# Nanobody changes against Acorus glucan endo-1,3-beta-glucosidase 12

Target, possibly a single domain of the protein: MEHHGAMVLVMFTLLCISINLNNCYADGQWCISNPNASDDVLQKGIDWACGVGGADCSAIQPNQPCYEPNTVADHASYAFNSYWQKNKKQGATCDFSGAAQQVSNDPSHGDCKFQSDP

Starting nanobody, numbered sequentially like the target: QVQLQESGGGLVQAGGSLRLSCAASGNISDLDVVGWYRQAPGKERELVASILGVNPTGYADSVKGRFTISRDNAKNTVYLQMNSLKPEDTAVYYCAALSLRSILGRKLGEKDFEYWGQGTQVTVSS

Folding the sequences together gives this model.
């Protein structure tokens, strides 16, 4: 868990007590690629996650709902999220050696739906 | 050029623990993925744990919550901590490793692992 992400989450929780509880709780969390990560690092994450990492990457194949946009970053976001959602209750982190980040805004687009288990 | 040597296997009673080590002759930090496979008598070899770099990690369902893979690049070693062992964990355990330079866009599988150890026997008695 990144210290910066944990600090932001704690501050967000504290502000919710004093503002509006309904708007403060982020329902759903996703694990997507970090914009600063290189394509080489992201592709390694895809290959691991979709293979021995156990993510379901059928949706990022050609003619599947998450193939477009056809970029390493978008495919990595899907693969990382599939891995993390499956494994987060068993202690998996959204890190991928710094290539991933947690977000609270649903990254789904068009027919491409990103899983989010509470 | 990389050789993998497993150690730490042996006989243990059910409920016990073992820690397997996979030491590399060569720089294991140039290898992107390290995994532990096991093969029980009469069964096909199966992946039980894998690690990319120092994270993320993945586990077979049969070992989730009981086994932990970790990687110490300074010691050139990968570990498999096996807790709450069951008789069905009895197998030869193999360390395997690969570099992800040439398999982009393909599903990573057992045949992609370039380097394999000789295996270490783990026997869990009832």
């Amino acid at each position: 868990m990144e210290h910066h992400g944990a600090m932001v989450l704690v501050m967000f929780t504290l502000l919710c007590i004093s503002i509006n509880l309904n708007n403060c709780y982020a329902d759903g969390q996703w694990c997507i690629s970090n914009p600063n990560a290189s394509d080489d690092v992201l592709q390694k994450g895809i290959d691991w996650a979709c293979g021995v990492g156990g993510a379901d990457c059928s949706a990022i194949q050609p003619n599947q709902p998450c193939y477009e946009p056809n970029t390493v970053a978008d495919h990595a976001s899907y693969a990382f999220n599939s891995y993390w959602q499956k494994n987060k209750k068993q202690g998996a982190t959204c890190d991928f050696s710094g290539a991933a980040q947690q977000v609270s805004n649903d990254p789904s687009h068009g027919d491409c739906k990103f899983q989010s288990d509470p | 050029q990389v050789q993998l040597q497993e150690s730490g296997g042996g006989l243990v009673q059910a409920g016990g623990s073992l820690r397997l080590s996979c030491a590399a002759s060569g720089n294991i930090s140039d290898l992107d993925v390290v995994g532990w496979y096991r093969q029980a008598p009469g069964k096909e070899r199966e992946l039980v744990a894998s690690i990319l770099g120092v994270n993320p990690t993945g586990y077979a369902d049969s070992v989730k919550g009981r086994f932990t893979i970790s990687r110490d690049n300074a010691k050139n070693t990968v570990y498999l901590q096996m807790n709450s062992l069951k008789p069905e964990d009895t197998a030869v355990y193999y360390c395997a490793a690969l570099s992800l330079r040439s398999i982009l866009g393909r599903k990573l599988g057992e045949k992609d692992f370039e380097y394999w150890g000789q295996g270490t026997q783990v026997t869990v008695s009832s």

Every structure and binding outcome here is a computed prediction, with no affinity measurement behind it.

## Mutant 1

As long as the binder carries serine 50 to leucine and asparagine 55 to tyrosine, both in CDR2, it is predicted to fall far behind the starting design. Ser50 hydrogen-bonds to target Trp48 and rests against Val52, while Asn55 hydrogen-bonds to target Asp95 and the backbone of Phe96 and Ser97. The mutant cannot be placed reliably. Leucine has no hydroxyl and tyrosine is much longer than asparagine, so either could disrupt these bonds.

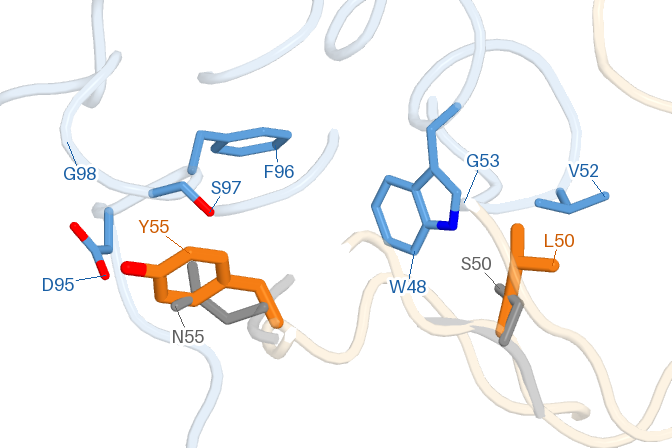
Leu50 and Tyr55 overlaid on the earlier pose near target Trp48, Val52 and Asp95, with old side chains gray, new ones orange and target residues blue. These views use one predicted model apiece and draw its polar contacts as dashes; the description keeps to bonds found in a majority of the models.

## Mutant 2

For serine 50 to glycine, leucine 52 to tyrosine and glycine 58 to tyrosine in CDR2, plus phenylalanine 113 to leucine in CDR3, predicted affinity is far lower than at the start. Originally Ser50, Leu52 and, faintly, Gly58 meet target Trp48, and Phe113 lies against target Val52. No trustworthy complex emerges. Losing a hydrogen bond while crowding the tryptophan with new rings is a plausible cause.

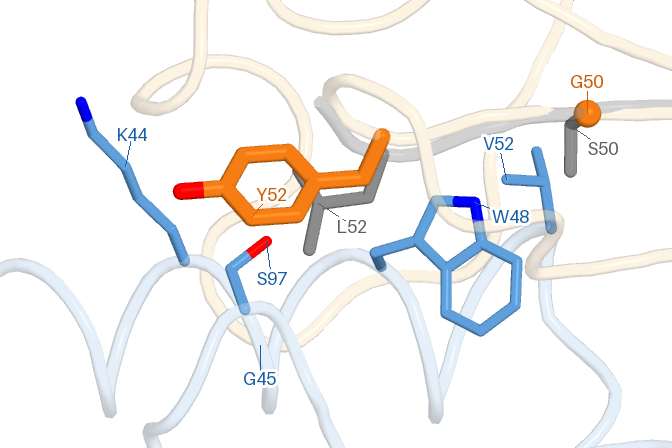
Tyr52 and Gly50 overlaid on the earlier pose near target Lys44, Trp48 and Val52.

## Mutant 3

With serine 50 to asparagine, isoleucine 51 to phenylalanine, isoleucine 103 to methionine and leucine 108 to isoleucine, the modelled grip is much looser than at the start. Ile51 and Ile103 only graze the target, Leu108 contacts target Val52, and the mutant's position is uncertain. Every mutant so far replaces Ser50, which suggests its small hydroxyl side chain matters, though none changes it alone.

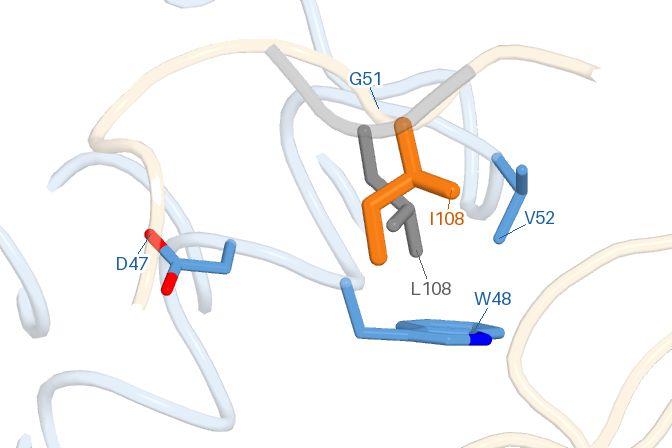
Ile108 overlaid on the earlier pose near target Asp47, Trp48, Gly51 and Val52.

## Mutant 4

Under arginine 106 to leucine and leucine 108 to valine, both in CDR3, predicted affinity goes up. Leu106 rests against target Asp47, which the arginine hardly reached. Where Leu108 simply contacted target Val52, Val108 sits against both Asp47 and Val52 and forms backbone-to-backbone hydrogen bonds with them. Binder Ser102 also gains contact with target Gln43. The shorter valine may let the main chains approach more closely. Both changes carry forward as the best design so far.

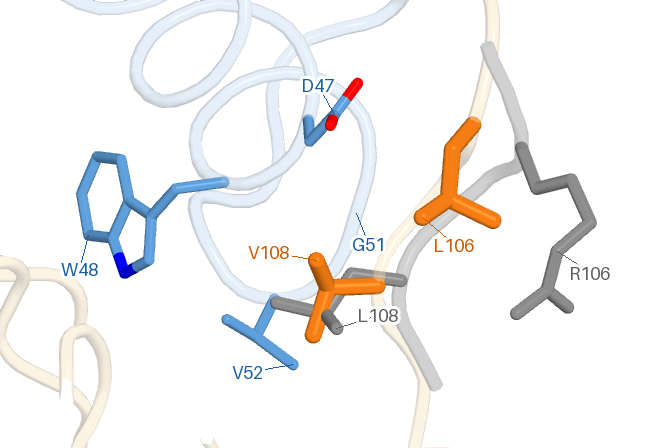
Val108 and Leu106 near target Asp47, Trp48, Gly51 and Val52.

## Mutant 5

Honestly, the mutant with serine 102 to tyrosine and valine 108 to lysine looks like a big step backward in the predictions. In the best design so far, Ser102 hydrogen-bonds to target Asp40 and touches Gln43, while Val108 nestles against target Asp47 and Val52. The mutant has no dependable binding geometry. A long, charged lysine probably suits that close approach poorly, although the bulky tyrosine could also be responsible.

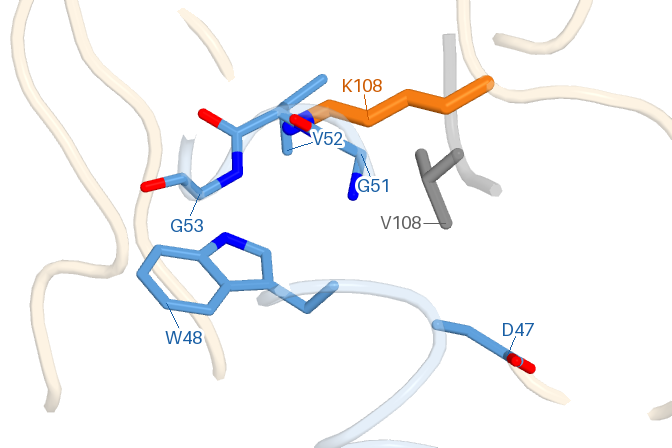
Lys108 overlaid on the earlier pose near target Asp47, Gly51 and Val52.

## Mutant 6

Assuming the binder acquires isoleucine 51 to phenylalanine, arginine 101 to lysine and valine 108 to phenylalanine, the complex is expected to be far less stable than with the best design so far. Ile51 and Arg101 only brush target Trp48 and Asp47, respectively, so Val108 has the most contact to lose. The new arrangement is unresolved, but a ring at 108 might hold the backbones apart.

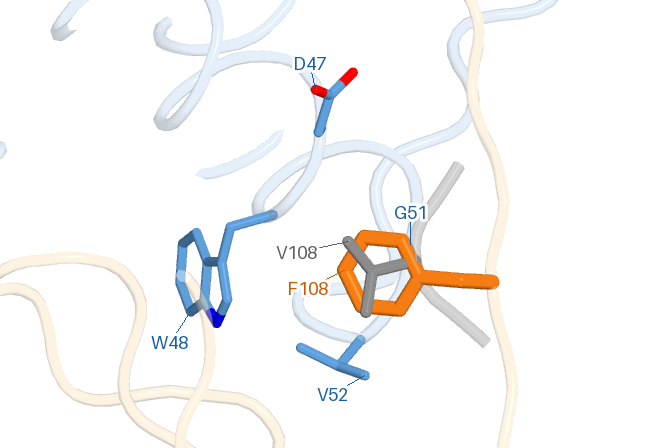
Phe108 near target Asp47, Trp48, Gly51 and Val52.

## Mutant 7

With glycine 58 to alanine, serine 102 to glycine and glycine 105 to arginine included, the binder is predicted to outbind the best design so far. Gly58 only skimmed target Trp48, whereas Ala58 fits against both Trp48 and Gly53, perhaps filling a small gap with its methyl group. Arg105 merely grazes target Asp47. Gly102 gives up the serine's contacts with target Asp40 and Gln43, and framework Lys64 loses its hydrogen bond to target Asn87, so those interactions appear dispensable. All three changes are kept.

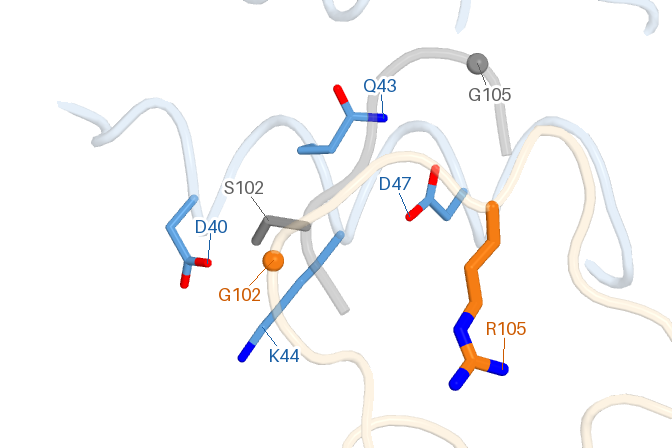
Gly102 and Arg105 near target Asp40, Gln43, Lys44 and Asp47.

## Mutant 8

For isoleucine 103 to threonine, leucine 104 to tyrosine and leucine 106 to glutamate, computed affinity is similar to that of the best design so far. Position 103 stays in faint contact, and Tyr104 loses most of the leucine's contact with target Gln43. Glu106 adds a backbone hydrogen bond to target Asp47 but brings a negative charge close to it. These effects may cancel, or this stretch of CDR3 may simply be tolerant. The changes are not kept.

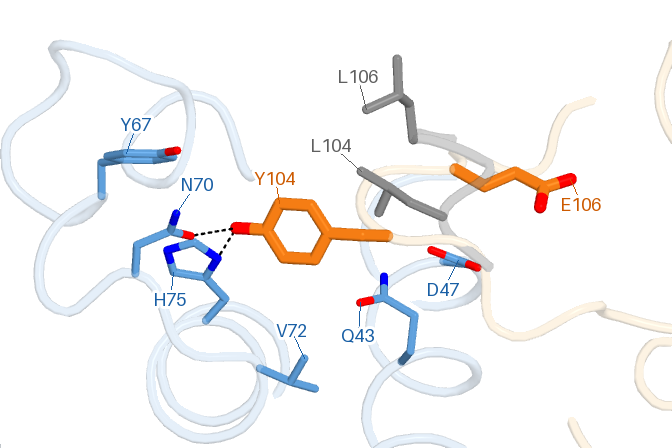
Glu106 and Tyr104 with target Gln43, Asp47, Tyr67 and Val72.

## Mutant 9

With aspartate 32 to proline in CDR1 and proline 56 to isoleucine in CDR2, the predicted grip is far looser than that of the best design so far. Asp32 forms a salt bridge with target Lys44, and Pro56 sits among the target's aromatic Trp48, Tyr83 and Phe96. No reliable placement is found. The mutant removes a charge pair and a compact ring suited to aromatic faces, and both changes could reshape their loops.

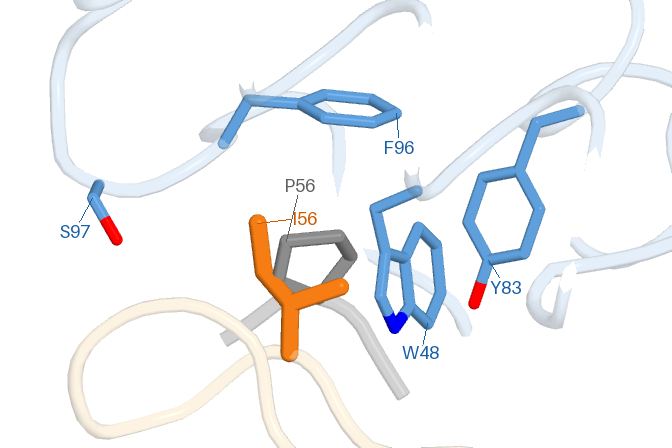
Ile56 near target Trp48, Tyr83 and Phe96.

## Mutant 10

Under leucine 52 to asparagine, proline 56 to alanine and alanine 58 to aspartate, expected affinity drops sharply from the best design so far. All three original side chains lie against target Trp48, and the mutant has no convincing bound position. Shrinking one nonpolar side chain and making the others polar or charged probably strips the tryptophan of its hydrophobic cover.

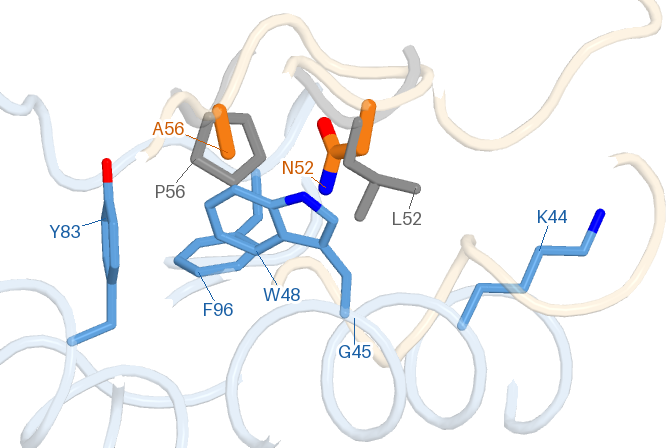
Ala56 and Asn52 overlaid on the earlier pose near target Trp48, Tyr83 and Phe96.

## Mutant 11

The mutant with arginine 105 to glycine and valine 108 to leucine, restoring both starting residues, looks like a step backward in predicted binding. Position 105 makes only faint contact either way. Leu108, however, loses the backbone hydrogen bonds to target Asp47 and Val52 and just brushes that surface, while binder Lys107 loses contact with target Cys50. This mirrors mutant 4 and supports valine at 108, without isolating it. The best design so far stands.

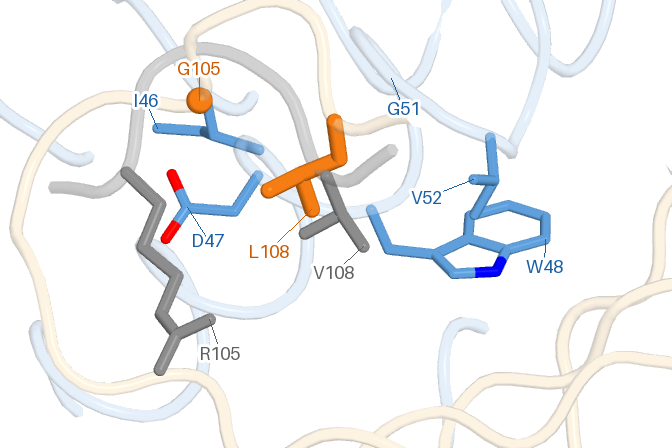
Leu108 and Gly105 with target Asp47, Trp48, Gly51 and Val52.

## Mutant 12

If the binder takes on asparagine 55 to lysine, proline 56 to tyrosine, leucine 106 to serine and glycine 109 to serine, the modelled complex is much less stable than with the best design so far. Its geometry is uncertain. Leu106 and Gly109 had little target contact, so suspicion falls on CDR2, where Asn55 bonded to the target's Asp95 to Ser97 loop and Pro56 met the aromatic cluster. Lysine could pair with Asp95 in principle, but would hardly reproduce the short amide's bonds.

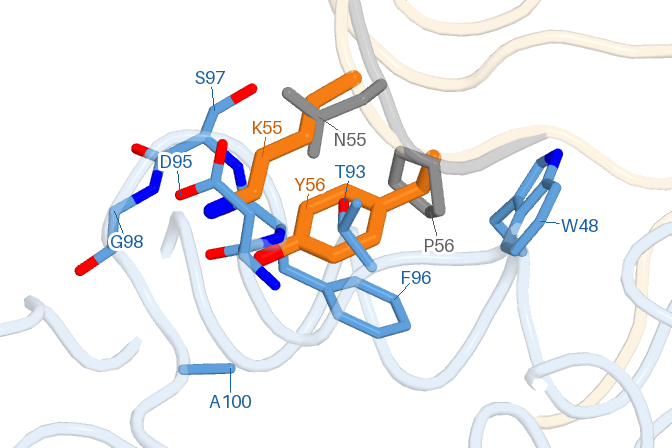
Tyr56 and Lys55 overlaid on the earlier pose near target Trp48, Asp95, Phe96 and Ser97.

## Mutant 13

As long as valine 54 to aspartate, leucine 104 to phenylalanine, lysine 107 to glycine and glycine 109 to lysine are included, the binder is expected to outbind the best design so far. Leu104 lay against target Gln43. Phe104 instead contacts target Asp47 and makes a backbone hydrogen bond to it, while binder Ile103 takes over at Gln43. Binder Ser50 gains a hydrogen bond to the backbone of target Val52, although Val108 no longer presses against that residue.

Asp54 has no consistent contact, Gly107 loses the lysine's close contact with target Cys50, and Lys109 only skims the surface. The gain may come from CDR3 settling differently, perhaps helped by glycine's flexibility. All four changes carry forward.

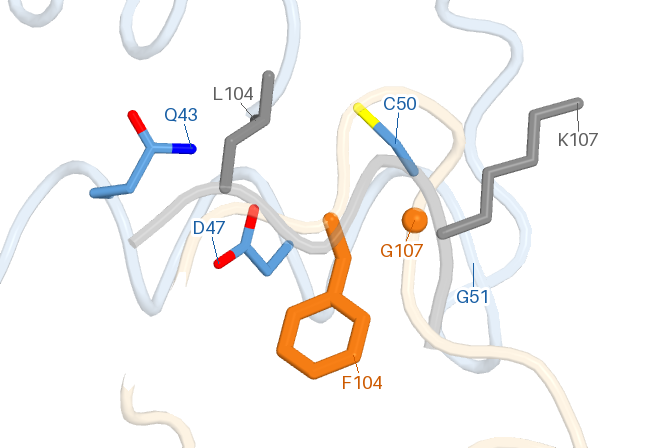
Gly107 and Phe104 near target Gln43, Asp47, Cys50 and Gly51.

## Mutant 14

For isoleucine 51 to tryptophan, proline 56 to tyrosine, phenylalanine 104 to tyrosine and leucine 106 to arginine, predicted affinity is far below the best design so far. Tyr56 keeps the proline's aromatic partners and adds hydrogen bonds to the backbone of target Asp95 and Phe96, but neighboring Asn55 loses its close contact with Asp95 and its bond to Phe96. Tyr104 loses the backbone bond to target Asp47, Arg106 reaches target Gln61, and Trp51 still only brushes target Trp48. The new contacts apparently do not make up for those displaced.

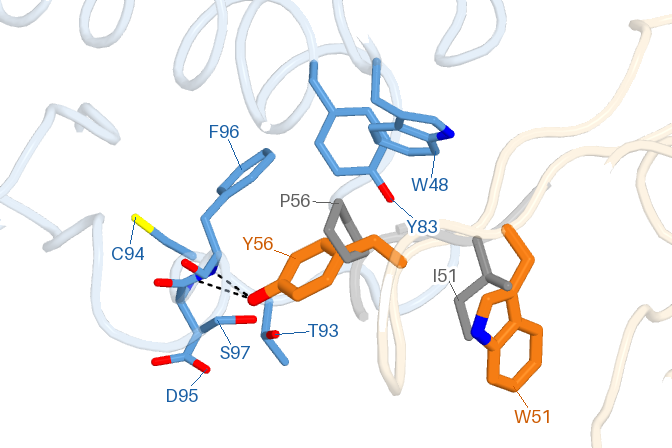
Tyr56 and Trp51 near target Trp48, Tyr83, Asp95 and Phe96.

## Mutant 15

With leucine 52 to phenylalanine, leucine 100 to tryptophan and arginine 105 to threonine, the computed grip is much looser than that of the best design so far. Phe52 extends beyond target Trp48 to Lys44, Gly45 and Phe96. Trp100, though, loses the leucine's contacts with target Lys44 and Asp47, Thr105 has no lasting contact, and binder Ser50 loses its bond to the target Val52 backbone. The larger rings may keep the binder from seating properly against the helix.

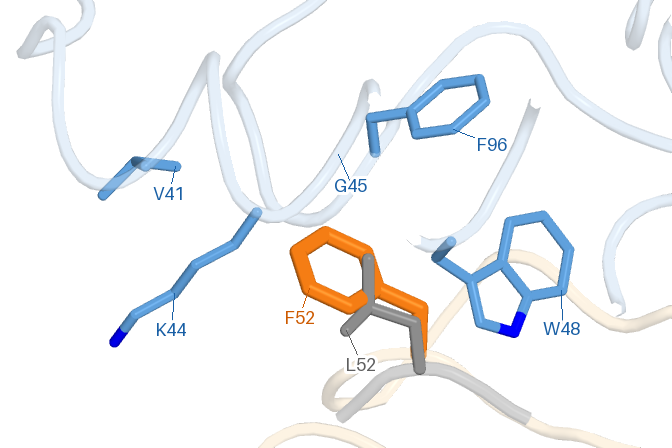
Phe52 near target Lys44, Gly45, Trp48 and Phe96.

## Mutant 16

Under isoleucine 51 to leucine and glycine 107 to leucine, predicted affinity falls steeply from the best design so far. Both positions go from faint contact to none that persists. Elsewhere, Ser50 loses its bond to the target Val52 backbone, Leu100 leaves target Asp47, and Phe113 leaves target Val52. The old contacts at 51 and 107 cannot explain so large a drop, so altered loop shape is a possible cause.

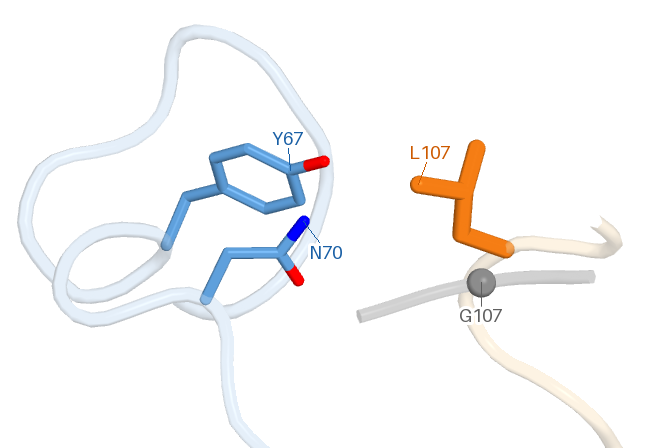
Leu107 with target Tyr67 and Asn70, the old binder overlaid on the new pose.

## What this target wants from a binder

The best design overall is mutant 13, which also carries the changes from mutants 4 and 7. It is predicted to bind far better than the start, with a confidently modelled interface.

Final sequence: QVQLQESGGGLVQAGGSLRLSCAASGNISDLDVVGWYRQAPGKERELVASILGDNPTAYADSVKGRFTISRDNAKNTVYLQMNSLKPEDTAVYYCAALSLRGIFRLGVKEKDFEYWGQGTQVTVSS

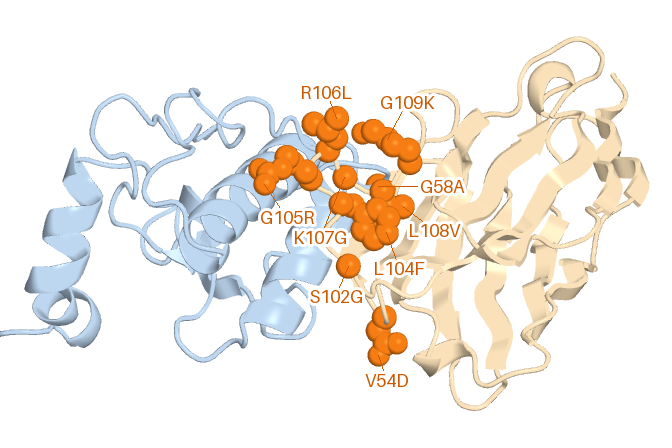
The whole final complex, with the target pale blue, the binder pale orange and side chains that differ from the start as orange spheres.

The predictions favor compact nonpolar side chains around target Trp48: binder Val33, Leu52, Pro56 and Ala58, with Pro56 also meeting target Tyr83 and Phe96. They favor small polar residues beside these, with Ser50 bonding to target Trp48 and Val52, and Asn55 to target Asp95 and Phe96. Binder Asp32 supplies a negative charge for target Lys44, Thr57 makes a backbone bond to target Tyr83, and Leu47 and Phe113 give target Val52 hydrophobic cover.

In CDR3, the models favor a close approach to target Asp47, with backbone hydrogen bonds from Phe104 and Val108 and nonpolar contact from Leu100. Positions 102 to 106 tolerate some variation.

The predictions argue against replacing Ser50, Ile51, Leu52, Asn55 or Pro56, and against anything larger than valine at 108. Extra contacts from large aromatics at 52 or 56 come with losses elsewhere. Since every mutant combines several changes, these preferences are inferences from the overall pattern.